The target was an acylphosphatase from Planctomycetia.

Target sequence: MNMSEKIRVKAIYNGTVQGVGFRATTAMLAENAGVTGTVRNLPDGSVELVAEGWPGDVDAYLDRIAEQLRHRIDTVDLRRGPATDEFDRFRIAY

Starting antibody Fv, numbered sequentially along each chain: VH: QVQLVQSGAEVQKPGASVKVSCKASGYTFTYYEINWVRQATGQGLEWMGWMIFVISLPGYAQKFQGRVTLTRNTSISTAYMELTSLRSEDTAVYYCATIELTEENPHKYFQYWGQGTLVTVSS VL: DIQLTQSPSSLSASVGDSVTITCRASQGINNELAWYQQRPGKVPEVLIYAASTLQSGVPSRFSGSGSGTDFTLTISSLQPEDVATYYCQKLNNIPYTFGQGTRLEIK

Modelled complex:
Amino acid sequence: MNMSEKIRVKAIYNGTVQGVGFRATTAMLAENAGVTGTVRNLPDGSVELVAEGWPGDVDAYLDRIAEQLRHRIDTVDLRRGPATDEFDRFRIAY
Amino acid sequence: QVQLVQSGAEVQKPGASVKVSCKASGYTFTYYEINWVRQATGQGLEWMGWMIFVISLPGYAQKFQGRVTLTRNTSISTAYMELTSLRSEDTAVYYCATIELTEENPHKYFQYWGQGTLVTVSS
Amino acid sequence: DIQLTQSPSSLSASVGDSVTITCRASQGINNELAWYQQRPGKVPEVLIYAASTLQSGVPSRFSGSGSGTDFTLTISSLQPEDVATYYCQKLNNIPYTFGQGTRLEIK
Repeated sequence: MNMSEKIRVKAIYNGTVQGVGFRATTAMLAENAGVTGTVRNLPDGSVELVAEGWPGDVDAYLDRIAEQLRHRIDTVDLRRGPATDEFDRFRIAY
Repeated sequence: QVQLVQSGAEVQKPGASVKVSCKASGYTFTYYEINWVRQATGQGLEWMGWMIFVISLPGYAQKFQGRVTLTRNTSISTAYMELTSLRSEDTAVYYCATIELTEENPHKYFQYWGQGTLVTVSS
Repeated sequence: DIQLTQSPSSLSASVGDSVTITCRASQGINNELAWYQQRPGKVPEVLIYAASTLQSGVPSRFSGSGSGTDFTLTISSLQPEDVATYYCQKLNNIPYTFGQGTRLEIK
């Protein structure tokens, strides 16, 4: 097991999540949040978020997303793993 | 190594409410889905609802919509299930159970279960 | 909502027998089905997930198969400790509905 404290979270948001500023809001919330990663629309109408960082930073980031966008989210599929360090910043992906 | 410890048995009257707690230990609990299941004596398992613990996002079975509320307190790693407008048919053992999702094992199943909390509703 | 129907509702078998329990979903759920054992007086425990993957620590006499709508739990060489009620559960999306259960007894 890697004893690194950094984590990776992959979240698939379902609901009224495309075409409503969801990706832009999640990218704005990532500024100065200590997270790297991506957010993108998926063909099935969902939004995929990948976030990496220290557990406390990722927790806080996800909590802020829920606070601001809960009214648009019907469900989320959330998965955790070790950070891959593949991202140098947070970006909207297409 | 997640351990789930639930609050003790409750006796309630019809029309009252009950709030059952489920306390977790372990540093990775934040990324678990917490599910609530009940089982009346001699009956099957009935899924009531779930919550993504870290973001406090609940979902409810249609049967319980409007009567059940799922909440949590992250600082003490505790989830709560509150059931209102109790009836005698709500007499059951109530379980919390967890789904641990990782990239290595993305499949869902209820891996850890609390010990159960008996709620008895009688006049 | 997708319903799960288990068959049989109960069965009685002898030590050493092979028994089969089926679970049918009213709509397709791919392989997103789990099987649980609940021994008398105990909490449920997972046996099988993803239709056919055996949970760590579960004896190899338990096996699962199926996909889509039709699923099977098989217990080969039944042991006395296998007296329990067995439940299937779908996990493709919420609600995470359980089958009604199958009670297994040893004669």

All structures and changes in binding described here were computed, and none was confirmed by measurement.

## Threonine at heavy 52

With threonine in place of heavy Ile52, in CDR-H2, binding was predicted to go down. The isoleucine had rested against Val76 on a target strand, and the variant could not be placed reliably. A smaller, more polar side chain probably made a poorer partner for valine.

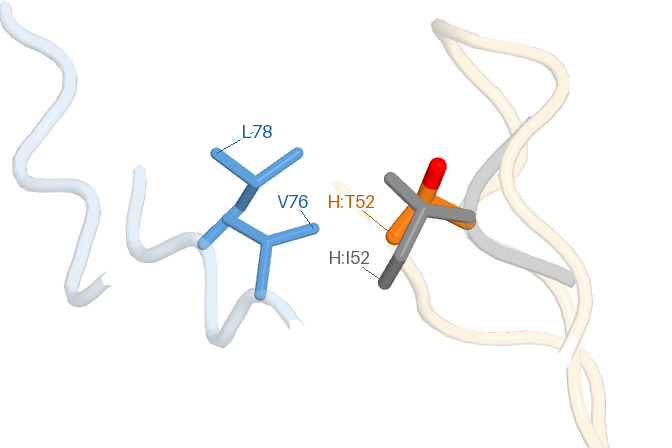
Threonine in place of heavy Ile52 near Val76 and Leu78, with the old side chain gray, the new one orange and target residues blue. Dashes in these pictures mark polar contacts in a single prediction; the text goes by what most predictions agree on, which may be fewer bonds.

## Glutamine at heavy 29

Glutamine in place of heavy Phe29, in CDR-H1, came out as probably a far better binder. The phenylalanine had made no consistent contact, whereas glutamine lay against the target's Arg80. Nearby, heavy Tyr31 gained packing against target Asp59, Leu62 and Leu78, although heavy Leu57 left target Thr75. The loop may have settled into a closer fit. This variant became the working design.

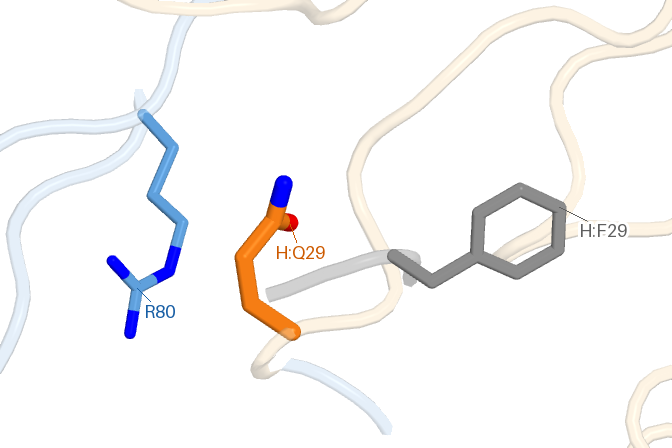
Glutamine in place of heavy Phe29, with target Arg80.

## Proline at heavy 57

According to the model, proline in place of heavy Leu57 likely weakened binding greatly. This CDR-H2 leucine had covered the target's Ile73 and Val76, and without it no dependable arrangement emerged. Proline has little reach and restricts the backbone, either of which could have spoiled the fit. Leucine stayed.

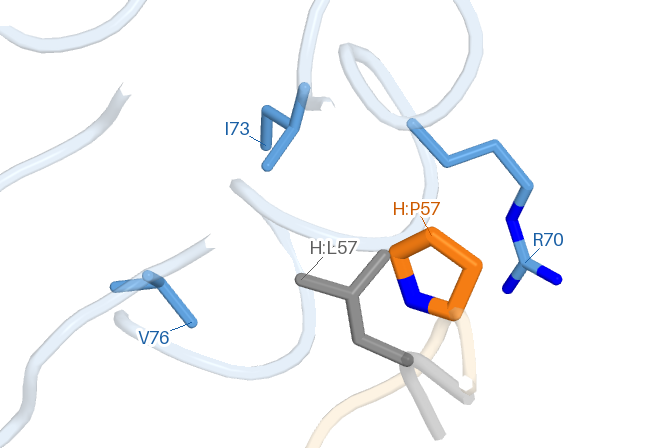
Proline in place of heavy Leu57, overlaid on the earlier pose with target Arg70, Ile73 and Val76.

## Threonine at heavy 55

Against the working design, threonine in place of heavy Ile55 lost heavily on predicted affinity. The isoleucine had reached from CDR-H2 to Leu62, Asp63 and Ala66 on the target's helix, and the variant's placement was uncertain. This largely nonpolar patch seemed to need more hydrocarbon than threonine offered, so isoleucine was kept.

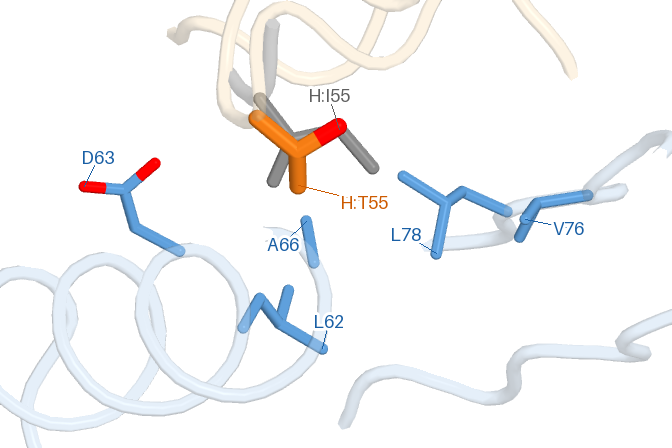
Threonine in place of heavy Ile55, with target Leu62, Asp63, Ala66, Val76 and Leu78.

## Isoleucine at heavy 101

With isoleucine in place of heavy Leu101, in CDR-H3, computed binding fell sharply. The leucine had touched target Leu78 and formed a backbone-to-backbone hydrogen bond with target Arg80. The variant gave no trustworthy complex and was dropped. The two side chains are equally large and greasy, so shape may have mattered, but the contacts did not reveal how.

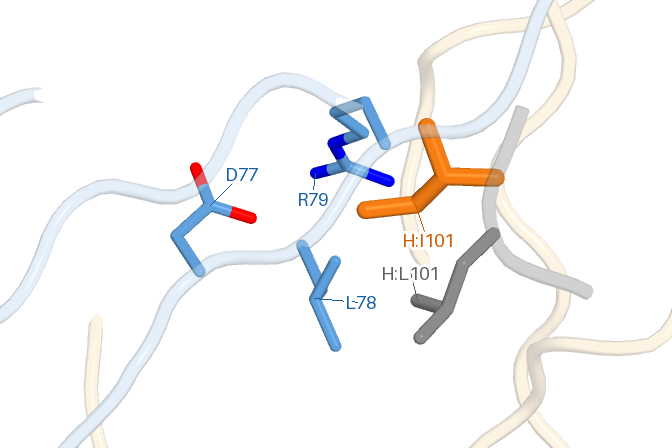
Isoleucine in place of heavy Leu101, overlaid on the earlier pose with target Asp77, Leu78 and Arg79.

## Leucine at heavy 103

Leucine in place of heavy Glu103 was rated a probable improvement in binding. This CDR-H3 glutamate had formed a salt bridge with target Arg8 and touched Arg79. Leucine gave up the bridge but kept the backbone hydrogen bond to Arg80, and it spread across target Arg8, Lys10, Arg79, Arg80 and Gly81.

Arginine and lysine have long hydrocarbon stems, and covering them was plausibly worth more than an exposed charge pair. Leu103 joined the working design.

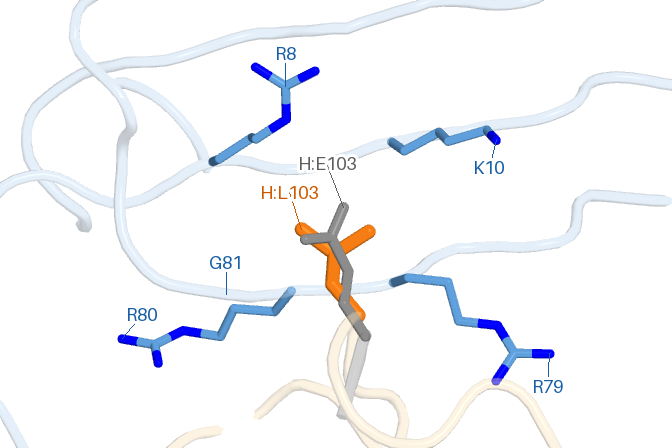
Leucine in place of heavy Glu103, with target Arg8, Lys10, Arg79, Arg80 and Gly81.

## Valine at heavy 55 and tyrosine at heavy 108

The model suggested that valine in place of heavy Ile55, together with tyrosine in place of heavy Lys108, greatly diminished binding. The isoleucine had contacted target Leu62. The lysine, in CDR-H3, had formed a salt bridge with target Asp77 while lying against the like-charged Arg79.

The variant could not be positioned with confidence and was set aside. Shortening one side chain or removing the other's charge could have been responsible, and their effects could not be separated.

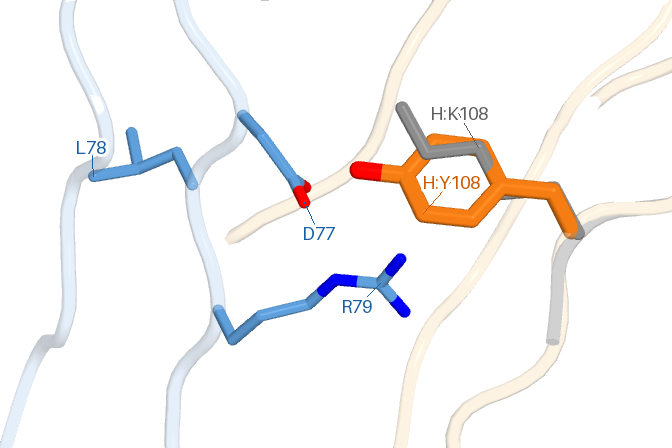
Tyrosine in place of heavy Lys108, overlaid on the earlier pose with target Asp77, Leu78 and Arg79.

## Asparagine at heavy 50

The variant with asparagine in place of heavy Trp50 beat the working design on predicted affinity. The tryptophan, in CDR-H2, had only grazed target Thr75 and Val76, and asparagine made no lasting contact. The contacts did not explain the gain, though removing bulk may have given neighbouring residues room. Asn50 was carried forward.

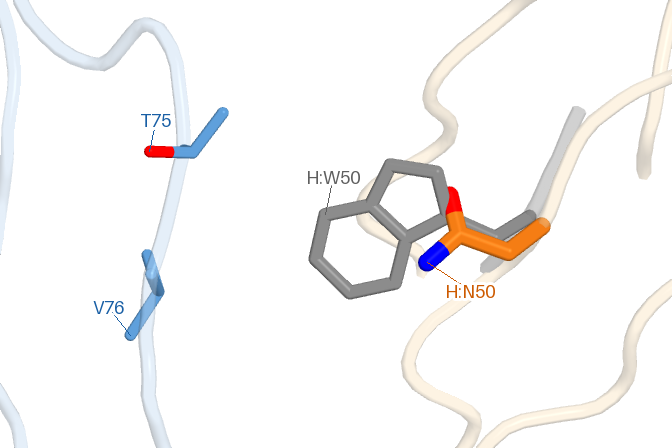
Asparagine in place of heavy Trp50, with target Thr75 and Val76.

## Aspartate at heavy 102

With aspartate in place of heavy Thr102, expected binding stayed about level. Both residues merely brushed the target's Arg79 and Arg80. A negative charge might seem attractive beside two arginines, but no salt bridge formed, and threonine remained.

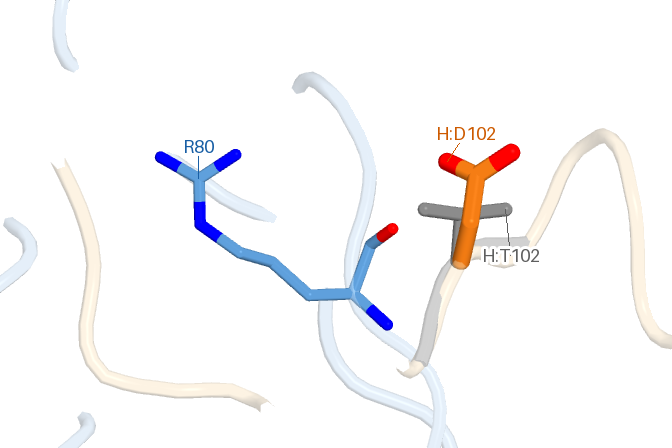
Aspartate in place of heavy Thr102, with target Arg80.

## Methionine at heavy 101

Methionine in place of heavy Leu101 registered as probably neutral for binding. It preserved both the contact with target Leu78 and the backbone bond to Arg80, perhaps because its flexible chain could follow leucine's path. Heavy Ile55 gained contacts with target Ala66 and Leu78, while heavy Tyr31 lost target Ile7. The working design was unchanged.

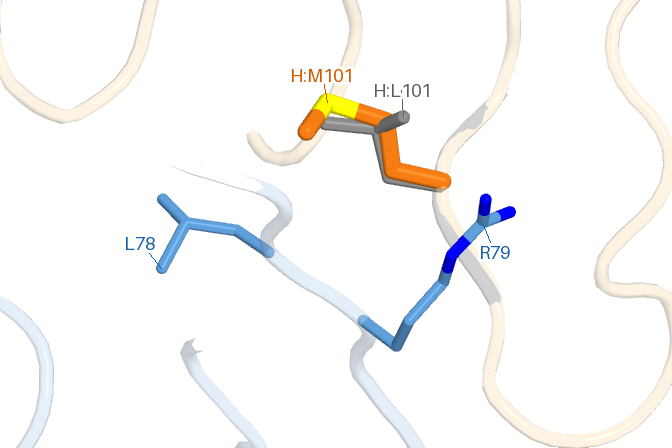
Methionine in place of heavy Leu101, with target Leu78 and Arg79.

## Phenylalanine at heavy 57 and glycine at heavy 101

By the model's account, phenylalanine in place of heavy Leu57, combined with glycine in place of heavy Leu101, likely enhanced binding. Where Leu57 had touched target Thr75 and Val76, the broader ring reached Arg70, Ile73, Asp74 and Val76. Glycine kept the backbone bond to target Arg80 but let go of Leu78, which heavy Ile52 now contacted.

Heavy Ile55 also gained target Ala66. On the other side of the ledger, heavy Tyr31 lost target Ile7, heavy Leu103 lost target Lys10, and heavy Glu33 came near the like-charged target Asp77. Wider coverage by the ring and extra room around glycine were both plausible causes, but neither was tested alone. Both replacements entered the working design.

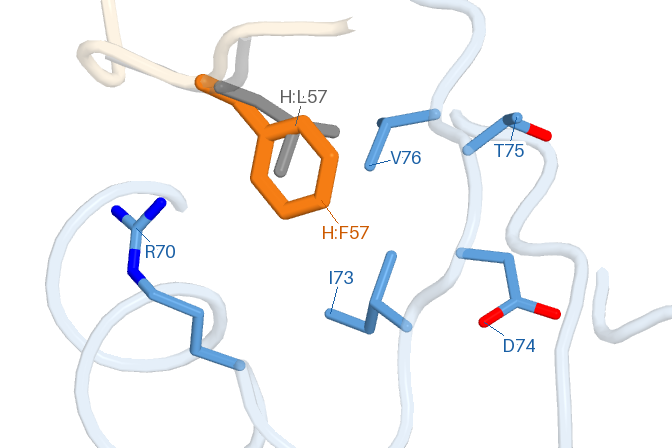
Phenylalanine in place of heavy Leu57, with target Arg70, Ile73, Asp74, Thr75 and Val76.

## Threonine at heavy 101

Threonine in place of heavy Gly101 roughly tied with the working design on predicted affinity. It traded the backbone bond with target Arg80 for a hydrogen bond to the backbone of Leu78. Heavy Ile55 gained a backbone hydrogen bond to target Arg70, heavy Pro106 lost its bond to target Arg79, and heavy Lys108 no longer crowded that arginine's charge.

These changes apparently balanced, and glycine stayed. Threonine branches like isoleucine, so branching alone seemed an unlikely explanation for the earlier loss at this position.

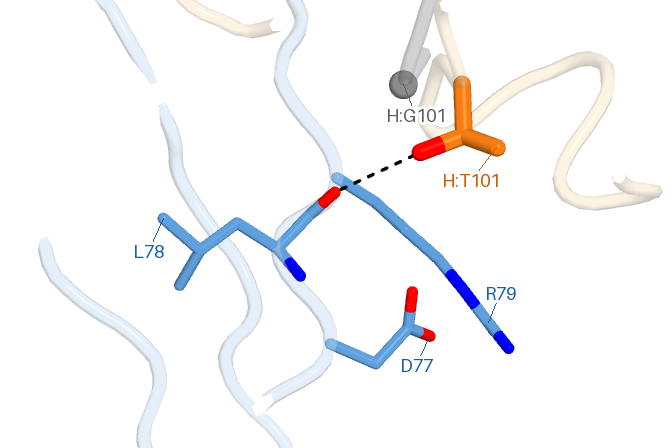
Threonine in place of heavy Gly101, with target Asp77, Leu78 and Arg79.

## Tryptophan at heavy 31

With tryptophan in place of heavy Tyr31, modelled binding went down. The tyrosine had nestled between helix and strands, against target Val9, Asp59, Leu62, Leu78 and Arg80, with a hydrogen bond to Asp59. Tryptophan held none of these consistently, perhaps because it was too bulky and lacked the hydroxyl. Tyrosine was retained.

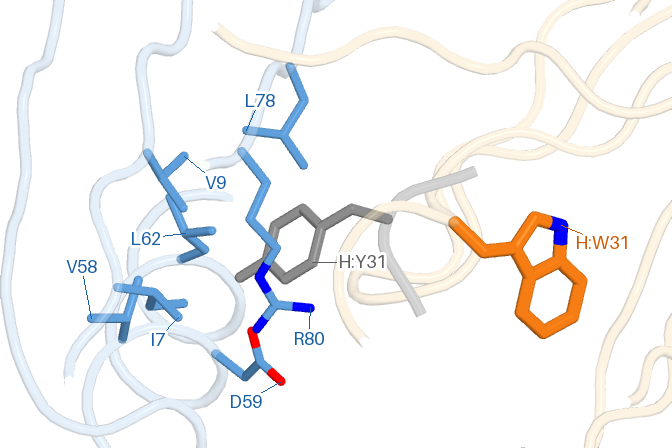
Tryptophan in place of heavy Tyr31, with target Ile7, Val9, Val58, Asp59, Leu62, Leu78 and Arg80.

## Methionine at heavy 31

Methionine in place of heavy Tyr31 was predicted to give a weaker binder. With neither ring nor hydroxyl, it found no stable hold on the target, and the binder appeared to shift. Heavy Gln29 left target Arg80 and heavy Ile52 left target Leu78. New contacts, including heavy Leu103 with target Lys10 and heavy Glu104 with target Pro82, apparently did not compensate, and the variant was dropped.

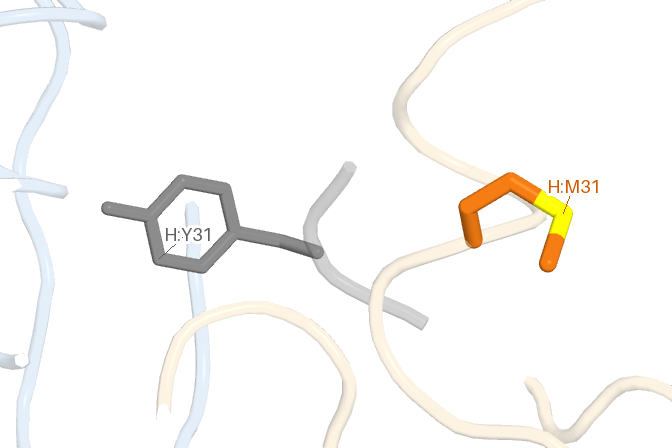
Methionine in place of heavy Tyr31, with the old binder overlaid on the new pose and no target residue close enough to draw.

## Serine at heavy 106

The model indicated that serine in place of heavy Pro106, in CDR-H3, likely had little effect on binding. Both residues hydrogen-bonded to target Arg79 through their backbone, which probably made the side chain unimportant. Proline stayed.

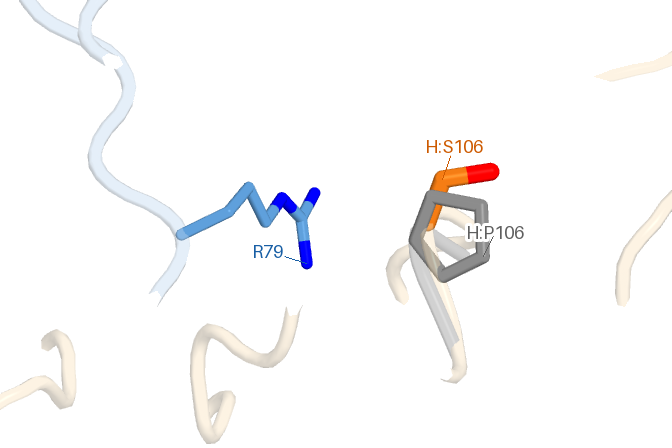
Serine in place of heavy Pro106, with target Arg79.

## Phenylalanine at heavy 31

Compared with the working design, phenylalanine in place of heavy Tyr31 lost on computed affinity. The ring still touched target Val9, Leu62, Leu78 and Arg80, and added Ile7. However, the contact and hydrogen bond with Asp59 disappeared, and heavy Ile55 lost target Leu78. Since phenylalanine lacks only tyrosine's hydroxyl, that group's bond to Asp59 probably mattered. Tyrosine was kept.

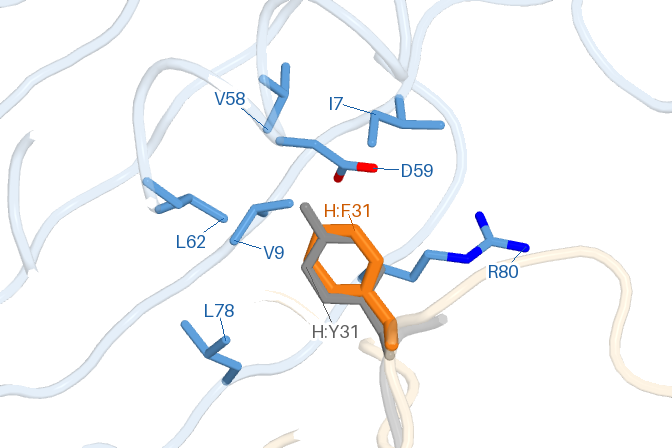
Phenylalanine in place of heavy Tyr31, with target Ile7, Val9, Val58, Asp59, Leu62, Leu78 and Arg80.

## What the predictions favored

The best design carried heavy Gln29, Asn50, Phe57, Gly101 and Leu103. It was predicted to bind far better than the starting antibody, with a confidently modelled interface.

Final design: VH: QVQLVQSGAEVQKPGASVKVSCKASGYTQTYYEINWVRQATGQGLEWMGNMIFVISFPGYAQKFQGRVTLTRNTSISTAYMELTSLRSEDTAVYYCATIEGTLENPHKYFQYWGQGTLVTVSS VL: DIQLTQSPSSLSASVGDSVTITCRASQGINNELAWYQQRPGKVPEVLIYAASTLQSGVPSRFSGSGSGTDFTLTISSLQPEDVATYYCQKLNNIPYTFGQGTRLEIK

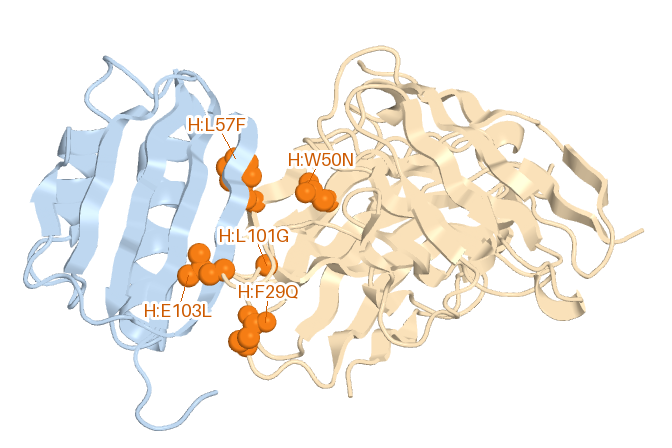
The final complex, with the target pale blue, the binder pale orange and side chains that differ from the start as orange spheres.

The heavy chain carried nearly the whole interface, with light Ile94 adding a contact to target Thr75. Between the target's helix and strands, the predictions favored tyrosine at heavy 31, pairing a ring against Val9, Leu62 and Leu78 with a hydrogen bond to Asp59. They favored nonpolar side chains in CDR-H2: heavy Ile52 and Ile55 over the patch formed by target Leu62, Ala66, Val76 and Leu78, and Phe57, introduced alongside Gly101, by target Ile73.

Around target Arg80, they favored glutamine at heavy 29, backbone hydrogen bonds from heavy 101 and 103, and leucine over glutamate at 103. Heavy 102 and 106 tolerated the replacements tried, and heavy 50 did better with asparagine than with tryptophan.

The changes to avoid, on these predictions, were replacing heavy Tyr31 or introducing threonine at heavy 52 or 55, proline at 57, isoleucine at 101, or valine at 55 together with tyrosine at 108.